# Fitting an antibody Fv to a YgiT family protein

Our target was a putative zinc finger/helix-turn-helix protein of the YgiT family from Roseibium alexandrii, possibly just one domain of it.

Target sequence: MTPEQFRSWRRTLGLKQKDAAELLGLKKRMIQYYEKGNRDGRPVEIPKSIRLACYALSQGIADFDGVTTTDAPPSKDKPDA

The binder was an antibody Fv, and we numbered its heavy and light chains sequentially, each from its own first residue.

Starting design: VH: QVQLLESGAVLARPGTSVKISCKASGFTYIVYVMHWVKQRPGQGLEWIGGNLPVLNSPMYDPKFQGRVTITADTSTSTVFMELSSLRSEDTAVYYCARNQNAHLKYWGQGTLVTVSS VL: DIQMTQSPSSLSASVGDRVTITCKASQDISSYLSWYQQKPEKAPKSLIYYASSLVDGVPSRFSGSGSGTDYTLTISSLQPEDFATYYCLQNYDDLLTFGGGTKVEIK

Every structure here was predicted, and every effect on binding was a computed judgment of the modelled interface, with nothing measured.

The site centred on the end of a target helix carrying R7, R11, T12 and L13, and on the loop that followed, G14 to K16. It extended to D19, E22 and L23 in the next helix, a patch around G60 and A62, and the tail near D80. In the starting design, our first parent, the light chain gathered around target R7 and R11, while the heavy chain covered most of the rest.

## The helix end and the light-chain loops

We began in CDR-H3 with heavy N99R, which performed about as well as the parent in silico. The asparagine had hydrogen-bonded to the backbone of target T12 and L13. Arginine bonded to the backbone of R11 and T12 instead, and lay against L13 and G14. Some packing appeared elsewhere, but light N91 lost hydrogen bonds to target R11, and heavy V33 lost its packing against G14. The gains and losses may have cancelled, and we kept the asparagine.

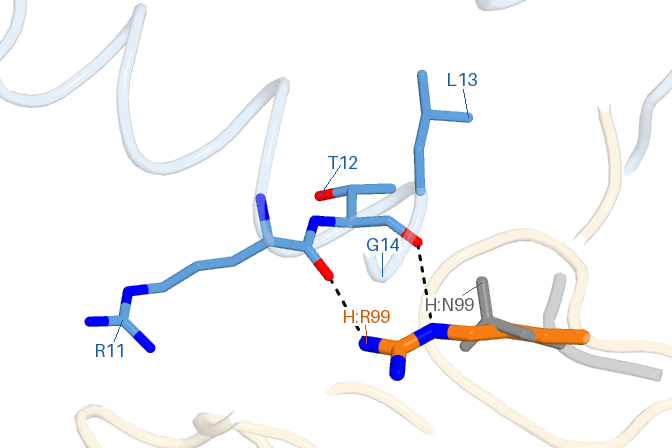
Heavy N99R is shown beside target R11, T12, L13 and G14, with the old side chain gray, the new one orange and the target residues blue. Each close-up shows one of several predicted models, with close polar atoms joined by dashes; the discussion ignores those that don't recur across predictions.

Light L54F, in CDR-L2, left the computed outcome essentially unchanged. Neither leucine nor phenylalanine kept in contact with the target, so the larger hydrophobic surface apparently had nothing there to bury itself against. The parent stayed.

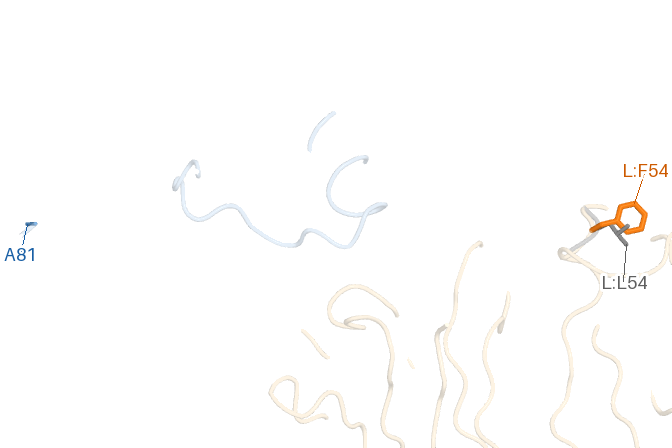
Light L54F is shown with target A81.

The light Y92V variant underperformed the parent in silico by a wide margin. This CDR-L3 tyrosine had rested against target R7 and hydrogen-bonded to it through its own backbone. With valine, the complex could not be modelled with confidence. An aromatic ring offers a broad face to an arginine, and a short, branched side chain may have removed that support or disturbed the loop.

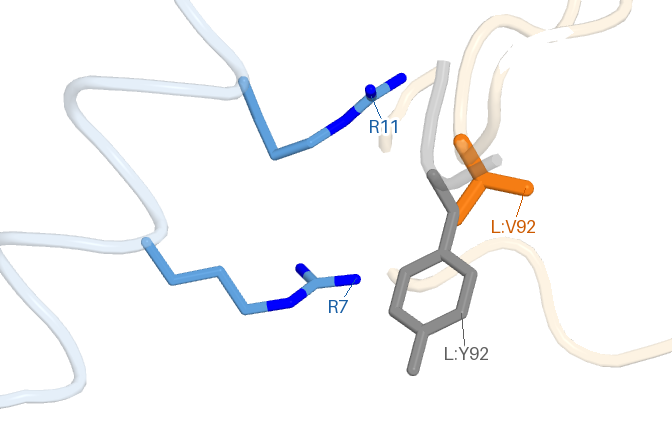
Light Y92V appears beside target R7 and R11.

In CDR-L1, light Y32V also underperformed badly in silico. The tyrosine had packed against target R11, and the variant gave no reliable binding geometry. Because light N91, D93 and D94 engaged that same arginine, the ring plausibly helped hold it among its polar partners. We retained both tyrosines.

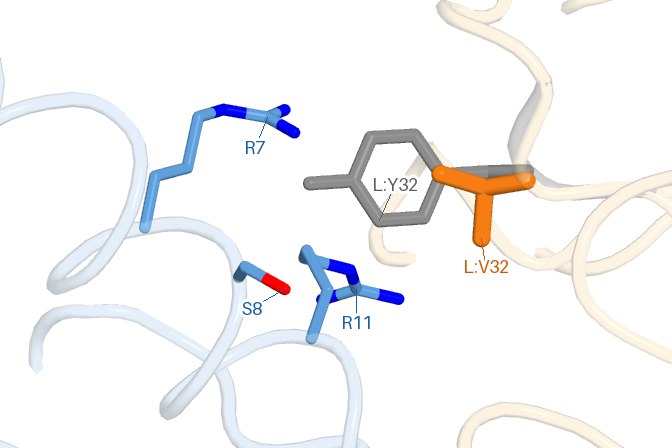
Light Y32V is laid onto the parent's pose, with target R7, S8 and R11.

## CDR-H3 and CDR-L3 around target R11 and T12

Heavy N101Q came out level with the parent in silico. The asparagine had only grazed target T12 and D80, and glutamine grazed T12 alone. Lengthening the amide side chain by one carbon produced no firm interaction, and the mutation was not kept.

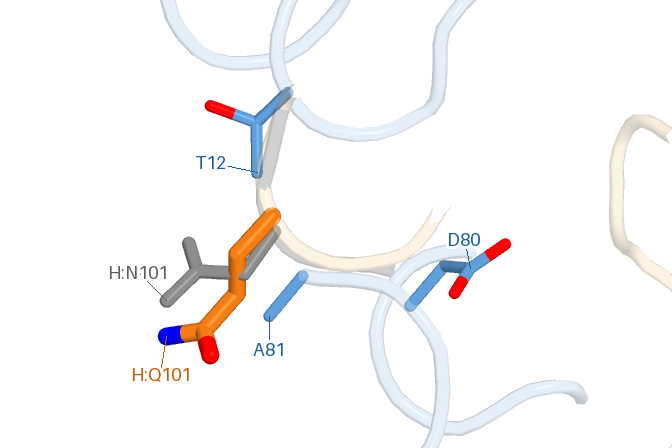
Heavy N101Q is drawn with target T12, D80 and A81.

Next door, heavy A102G made little computed difference. Alanine had formed a backbone-to-backbone hydrogen bond with target T12, and glycine preserved it. That bond used no side-chain atoms, which may explain why the methyl group was dispensable. Alanine remained in the parent.

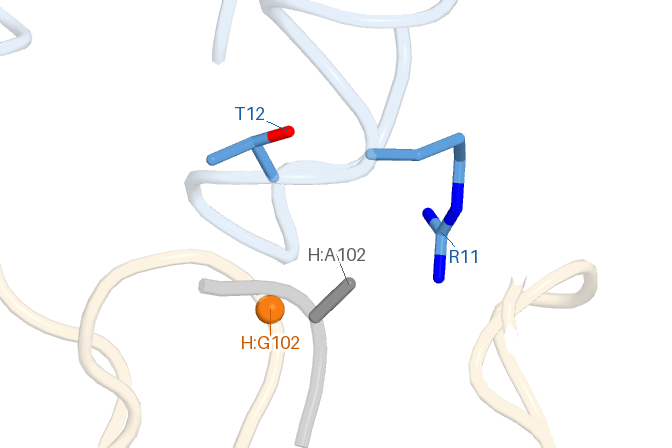
Heavy A102G is shown near target R11 and T12.

With light D93P, the design underperformed severely in silico, and we set it aside. The aspartate had hydrogen-bonded to target R11 through its backbone, whereas the proline variant could not be placed reliably on the target. Proline restricts backbone angles, lacks an amide hydrogen and carries no charge. Any of these might have mattered in CDR-L3, and this variant could not separate them.

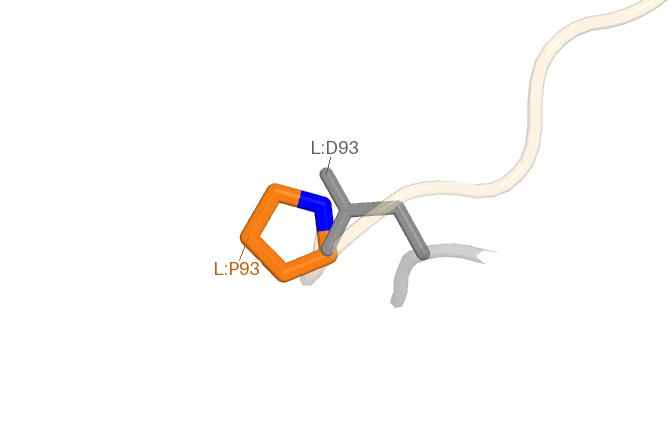
Light D93P is shown with no target residue close enough to draw.

## The CDR-H2 and CDR-L2 flanks

Heavy L55A roughly matched the parent in silico and was not carried forward. The leucine had spanned target D19, E22 and L23, while alanine reached only E22. Other contacts shifted too: heavy S57 traded its hydrogen bond with target D19 for one with K18, heavy V33 met target L15, light Y50 met T12, and heavy V31 left L57. This resettling may have compensated for the smaller side chain.

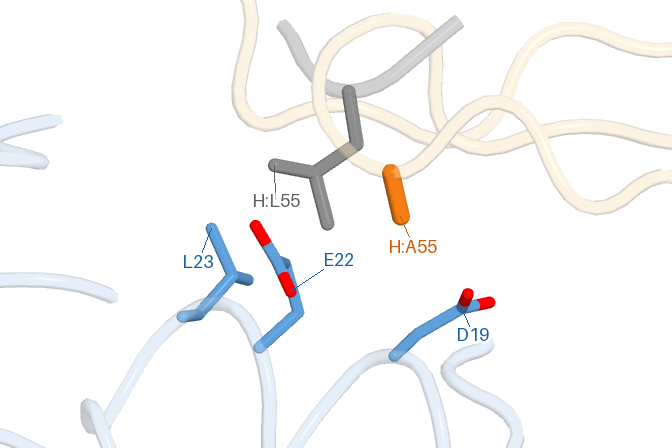
Heavy L55A appears with target D19, E22 and L23.

For light D56I, the computed result was again a tie. Neither the aspartate nor the isoleucine held a lasting target contact from this CDR-L2 position. Heavy I30 picked up packing against target A62 elsewhere, without evident benefit, so the parent stood.

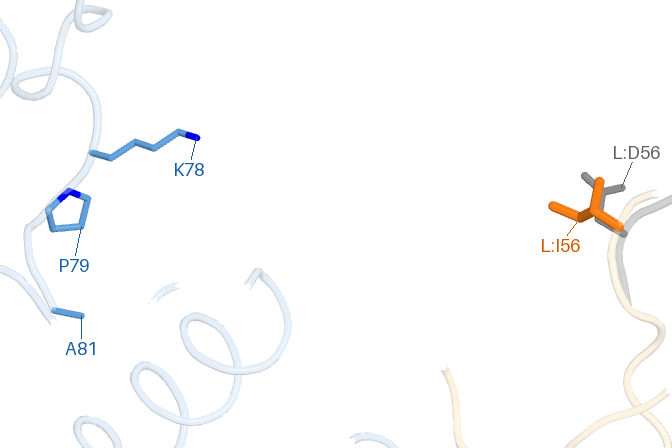
Light D56I is drawn with target K78, P79 and A81.

## Backbone contacts at the helix end

Heavy A102S underperformed the parent in silico by a large margin and was dropped. Where alanine had made its backbone hydrogen bond to target T12, serine left us without a trustworthy model of the complex. Remember that glycine had been tolerated here. The position may have had room for a methyl group at most, or no partner for a buried hydroxyl.

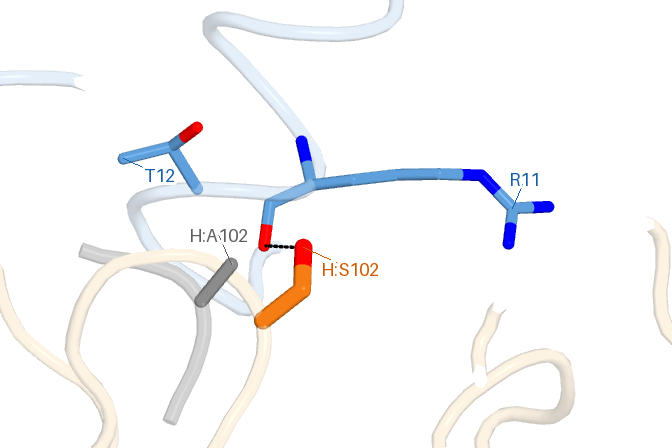
Heavy A102S is shown beside target R11 and T12.

Light D93G strongly underperformed in silico as well. The parent's backbone hydrogen bond to target R11 was possible for glycine in principle, yet no dependable pose emerged. Glycine loosens a backbone and proline stiffens it, but both had removed the aspartate side chain. That suggested a role for its charge or its influence on loop shape, and we kept it.

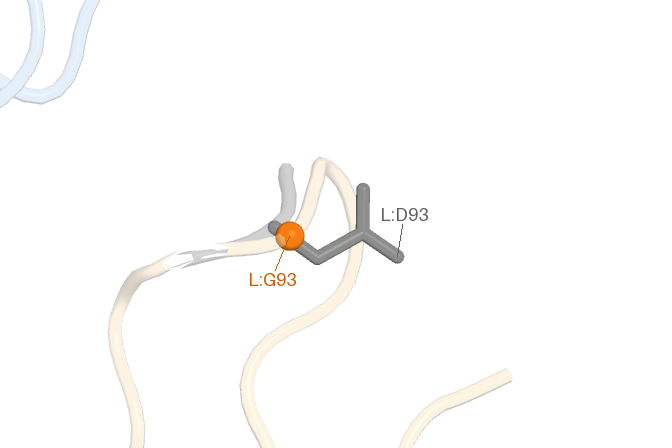
Light D93G is laid onto the parent's pose, with no target residue near enough to draw.

Heavy N99H outperformed the parent in silico. Asparagine had hydrogen-bonded to the backbone of target T12 and L13; histidine bonded to the backbone of R11, T12 and G14 and packed against L13 and G14. Heavy I30 also gained contact with target A62.

The end of a helix exposes backbone carbonyls, and a compact polar ring can donate hydrogen bonds to them while offering a flat packing surface. Arginine had reached much the same place, but at the expense of bonds from light N91. Histidine preserved those, which may explain the difference. This variant became the parent.

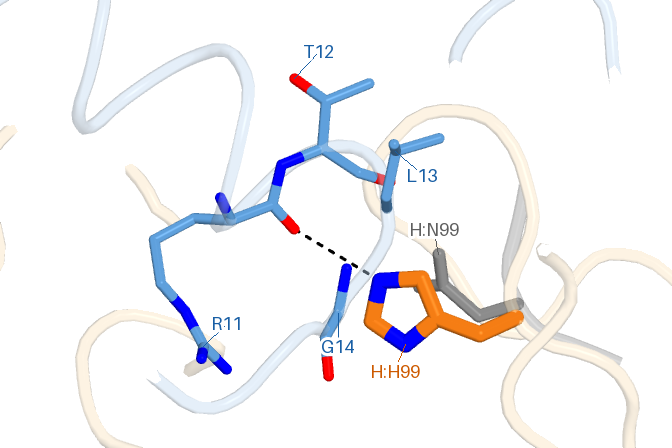
Heavy N99H is shown with target R11, T12, L13 and G14.

## CDR-H1 and the loop at target G60

On that background, heavy Y29S outperformed its parent in silico. The tyrosine had made no persistent target contact, whereas serine sat against target G60 and hydrogen-bonded to its backbone. Glycine leaves its backbone accessible, and a short hydroxyl side chain could plausibly approach where the bulky ring did not.

Relative to this parent, heavy M59 gained packing against target K16, while heavy V33 lost its packing against G14 and heavy S57 lost a backbone hydrogen bond to K16. Light D56 also came near target D80, a potentially repulsive pairing. We carried heavy Y29S forward together with N99H.

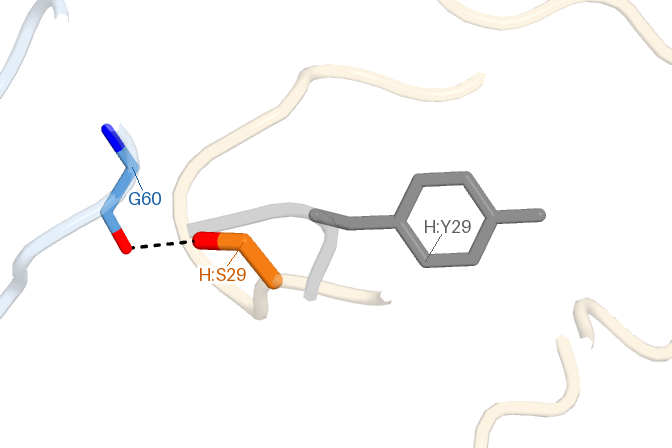
Heavy Y29S appears beside target G60.

## Along the target from S8 to L15

Light D93S underperformed the new parent in silico and was not adopted. Serine retained the backbone hydrogen bond to target R11, so that bond alone did not account for the aspartate's value. The changes appeared across the heavy chain: I30 lost target A62, M59 lost K16, and S57 exchanged its bond to D19 for a backbone bond to K16, while V33 regained G14. The local contacts did not explain that shift.

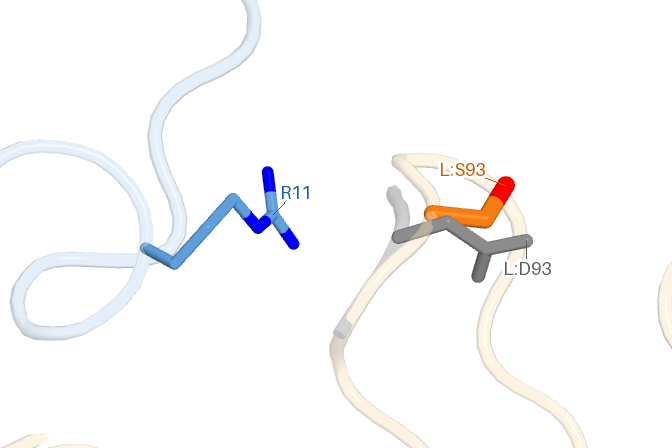
Light D93S is drawn with target R11.

The light Y32W variant was on a par with the parent in silico. In this parent, the tyrosine packed against target S8 and R11 and hydrogen-bonded to the S8 backbone. Tryptophan gave up that bond but extended the packing to T12. Meanwhile, heavy H99 lost its bond to the target R11 backbone, and light Y50 lost its bond to T12. Set beside the valine result, this suggested that a broad aromatic face was the important feature. Tyrosine stayed.

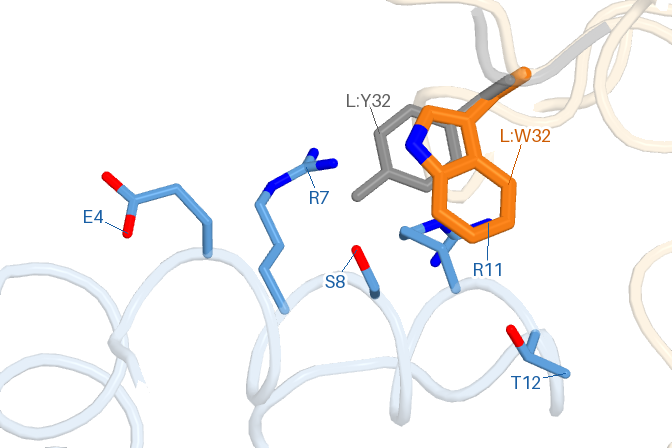
Light Y32W is shown among target E4, R7, S8, R11 and T12.

Heavy V33L, in CDR-H1, underperformed in silico. Valine had only brushed target L13, G14 and L15. Leucine packed against G14, but heavy L52 lost contact with target L23. The longer side chain may have nudged the neighbouring surfaces apart, so we kept valine.

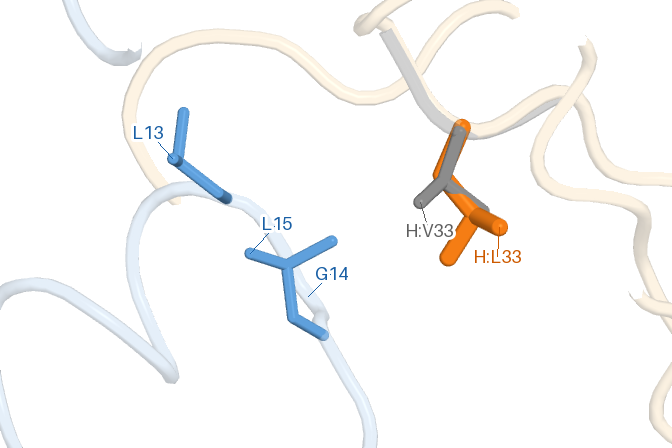
Heavy V33L appears with target L13, G14 and L15.

With light D93E, computed performance held steady, and the parent was unchanged. Glutamate kept the backbone hydrogen bond to target R11, and the close approach of light D56 to target D80 disappeared. Of the replacements tried at light 93, only this acidic one was tolerated. Negative charge may have suited the arginine-rich target helix or supported the loop's shape, although neither acid formed a salt bridge to the target in the models.

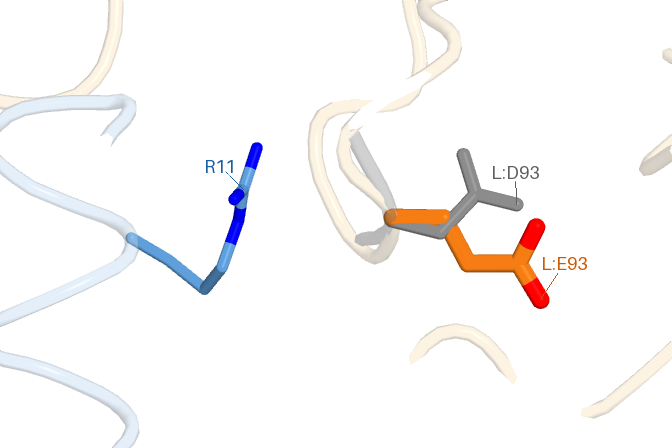
Light D93E is shown beside target R11.

Heavy A102G, now alongside heavy S29 and H99, once more tied with its parent in silico. The backbone hydrogen bond to target T12 survived, while heavy I30 lost its packing against A62 at no clear cost. Glycine had thus been tolerated in both backgrounds, and alanine was retained.

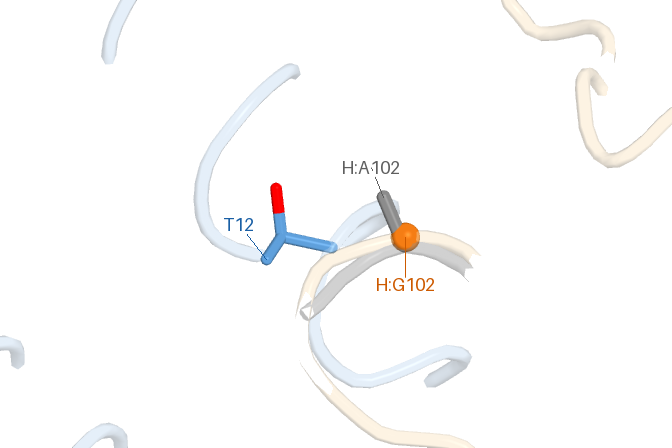
Heavy A102G is drawn with target T12.

## The whole interface

The best design carried heavy Y29S and heavy N99H, with the light chain unchanged. It far outperformed the starting design in silico, and its interface was predicted with confidence.

Final design: VH: QVQLLESGAVLARPGTSVKISCKASGFTSIVYVMHWVKQRPGQGLEWIGGNLPVLNSPMYDPKFQGRVTITADTSTSTVFMELSSLRSEDTAVYYCARHQNAHLKYWGQGTLVTVSS VL: DIQMTQSPSSLSASVGDRVTITCKASQDISSYLSWYQQKPEKAPKSLIYYASSLVDGVPSRFSGSGSGTDYTLTISSLQPEDFATYYCLQNYDDLLTFGGGTKVEIK

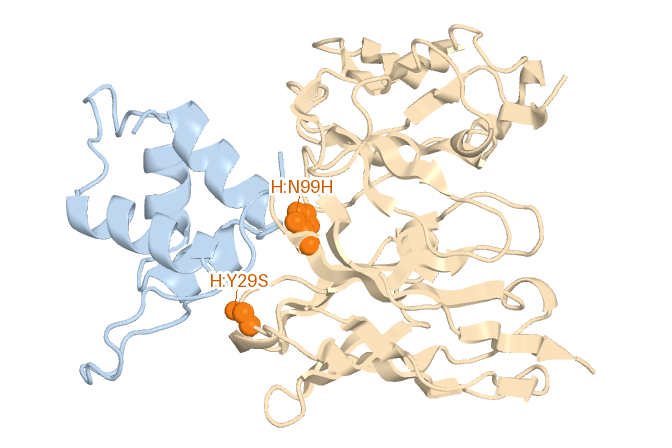
The whole final complex is shown with the target pale blue, the binder pale orange and the side chains at heavy Y29S and N99H as orange spheres.

So what did this target want from a binder? The predictions favored polar side chains sized to meet its exposed backbone: histidine at heavy 99 for the helix end from R11 to G14, and serine at heavy 29 for G60. Around target R7 and R11, they favored an aromatic ring at light 32, tyrosine at light 92 and an acid at light 93. Heavy 102 did best with alanine or glycine against target T12, and heavy 33 preferred valine to leucine.

Other modelled contacts were never tested by mutation. Light N91 hydrogen-bonded to target R11, and light D94 formed salt bridges with R10 and R11. Heavy L52 packed against target L15, D19 and L23, while heavy R98 and K105 paired with D77 and D80 in the tail.

The predictions argued against valine at light 32 or 92, against proline, glycine or serine at light 93, and against added bulk at heavy 33 or 102. The hydrophobic substitutions in CDR-L2 brought no computed gain. Overall, they favored new hydrogen bonds to the target backbone that left the light chain's arrangement around R11 intact.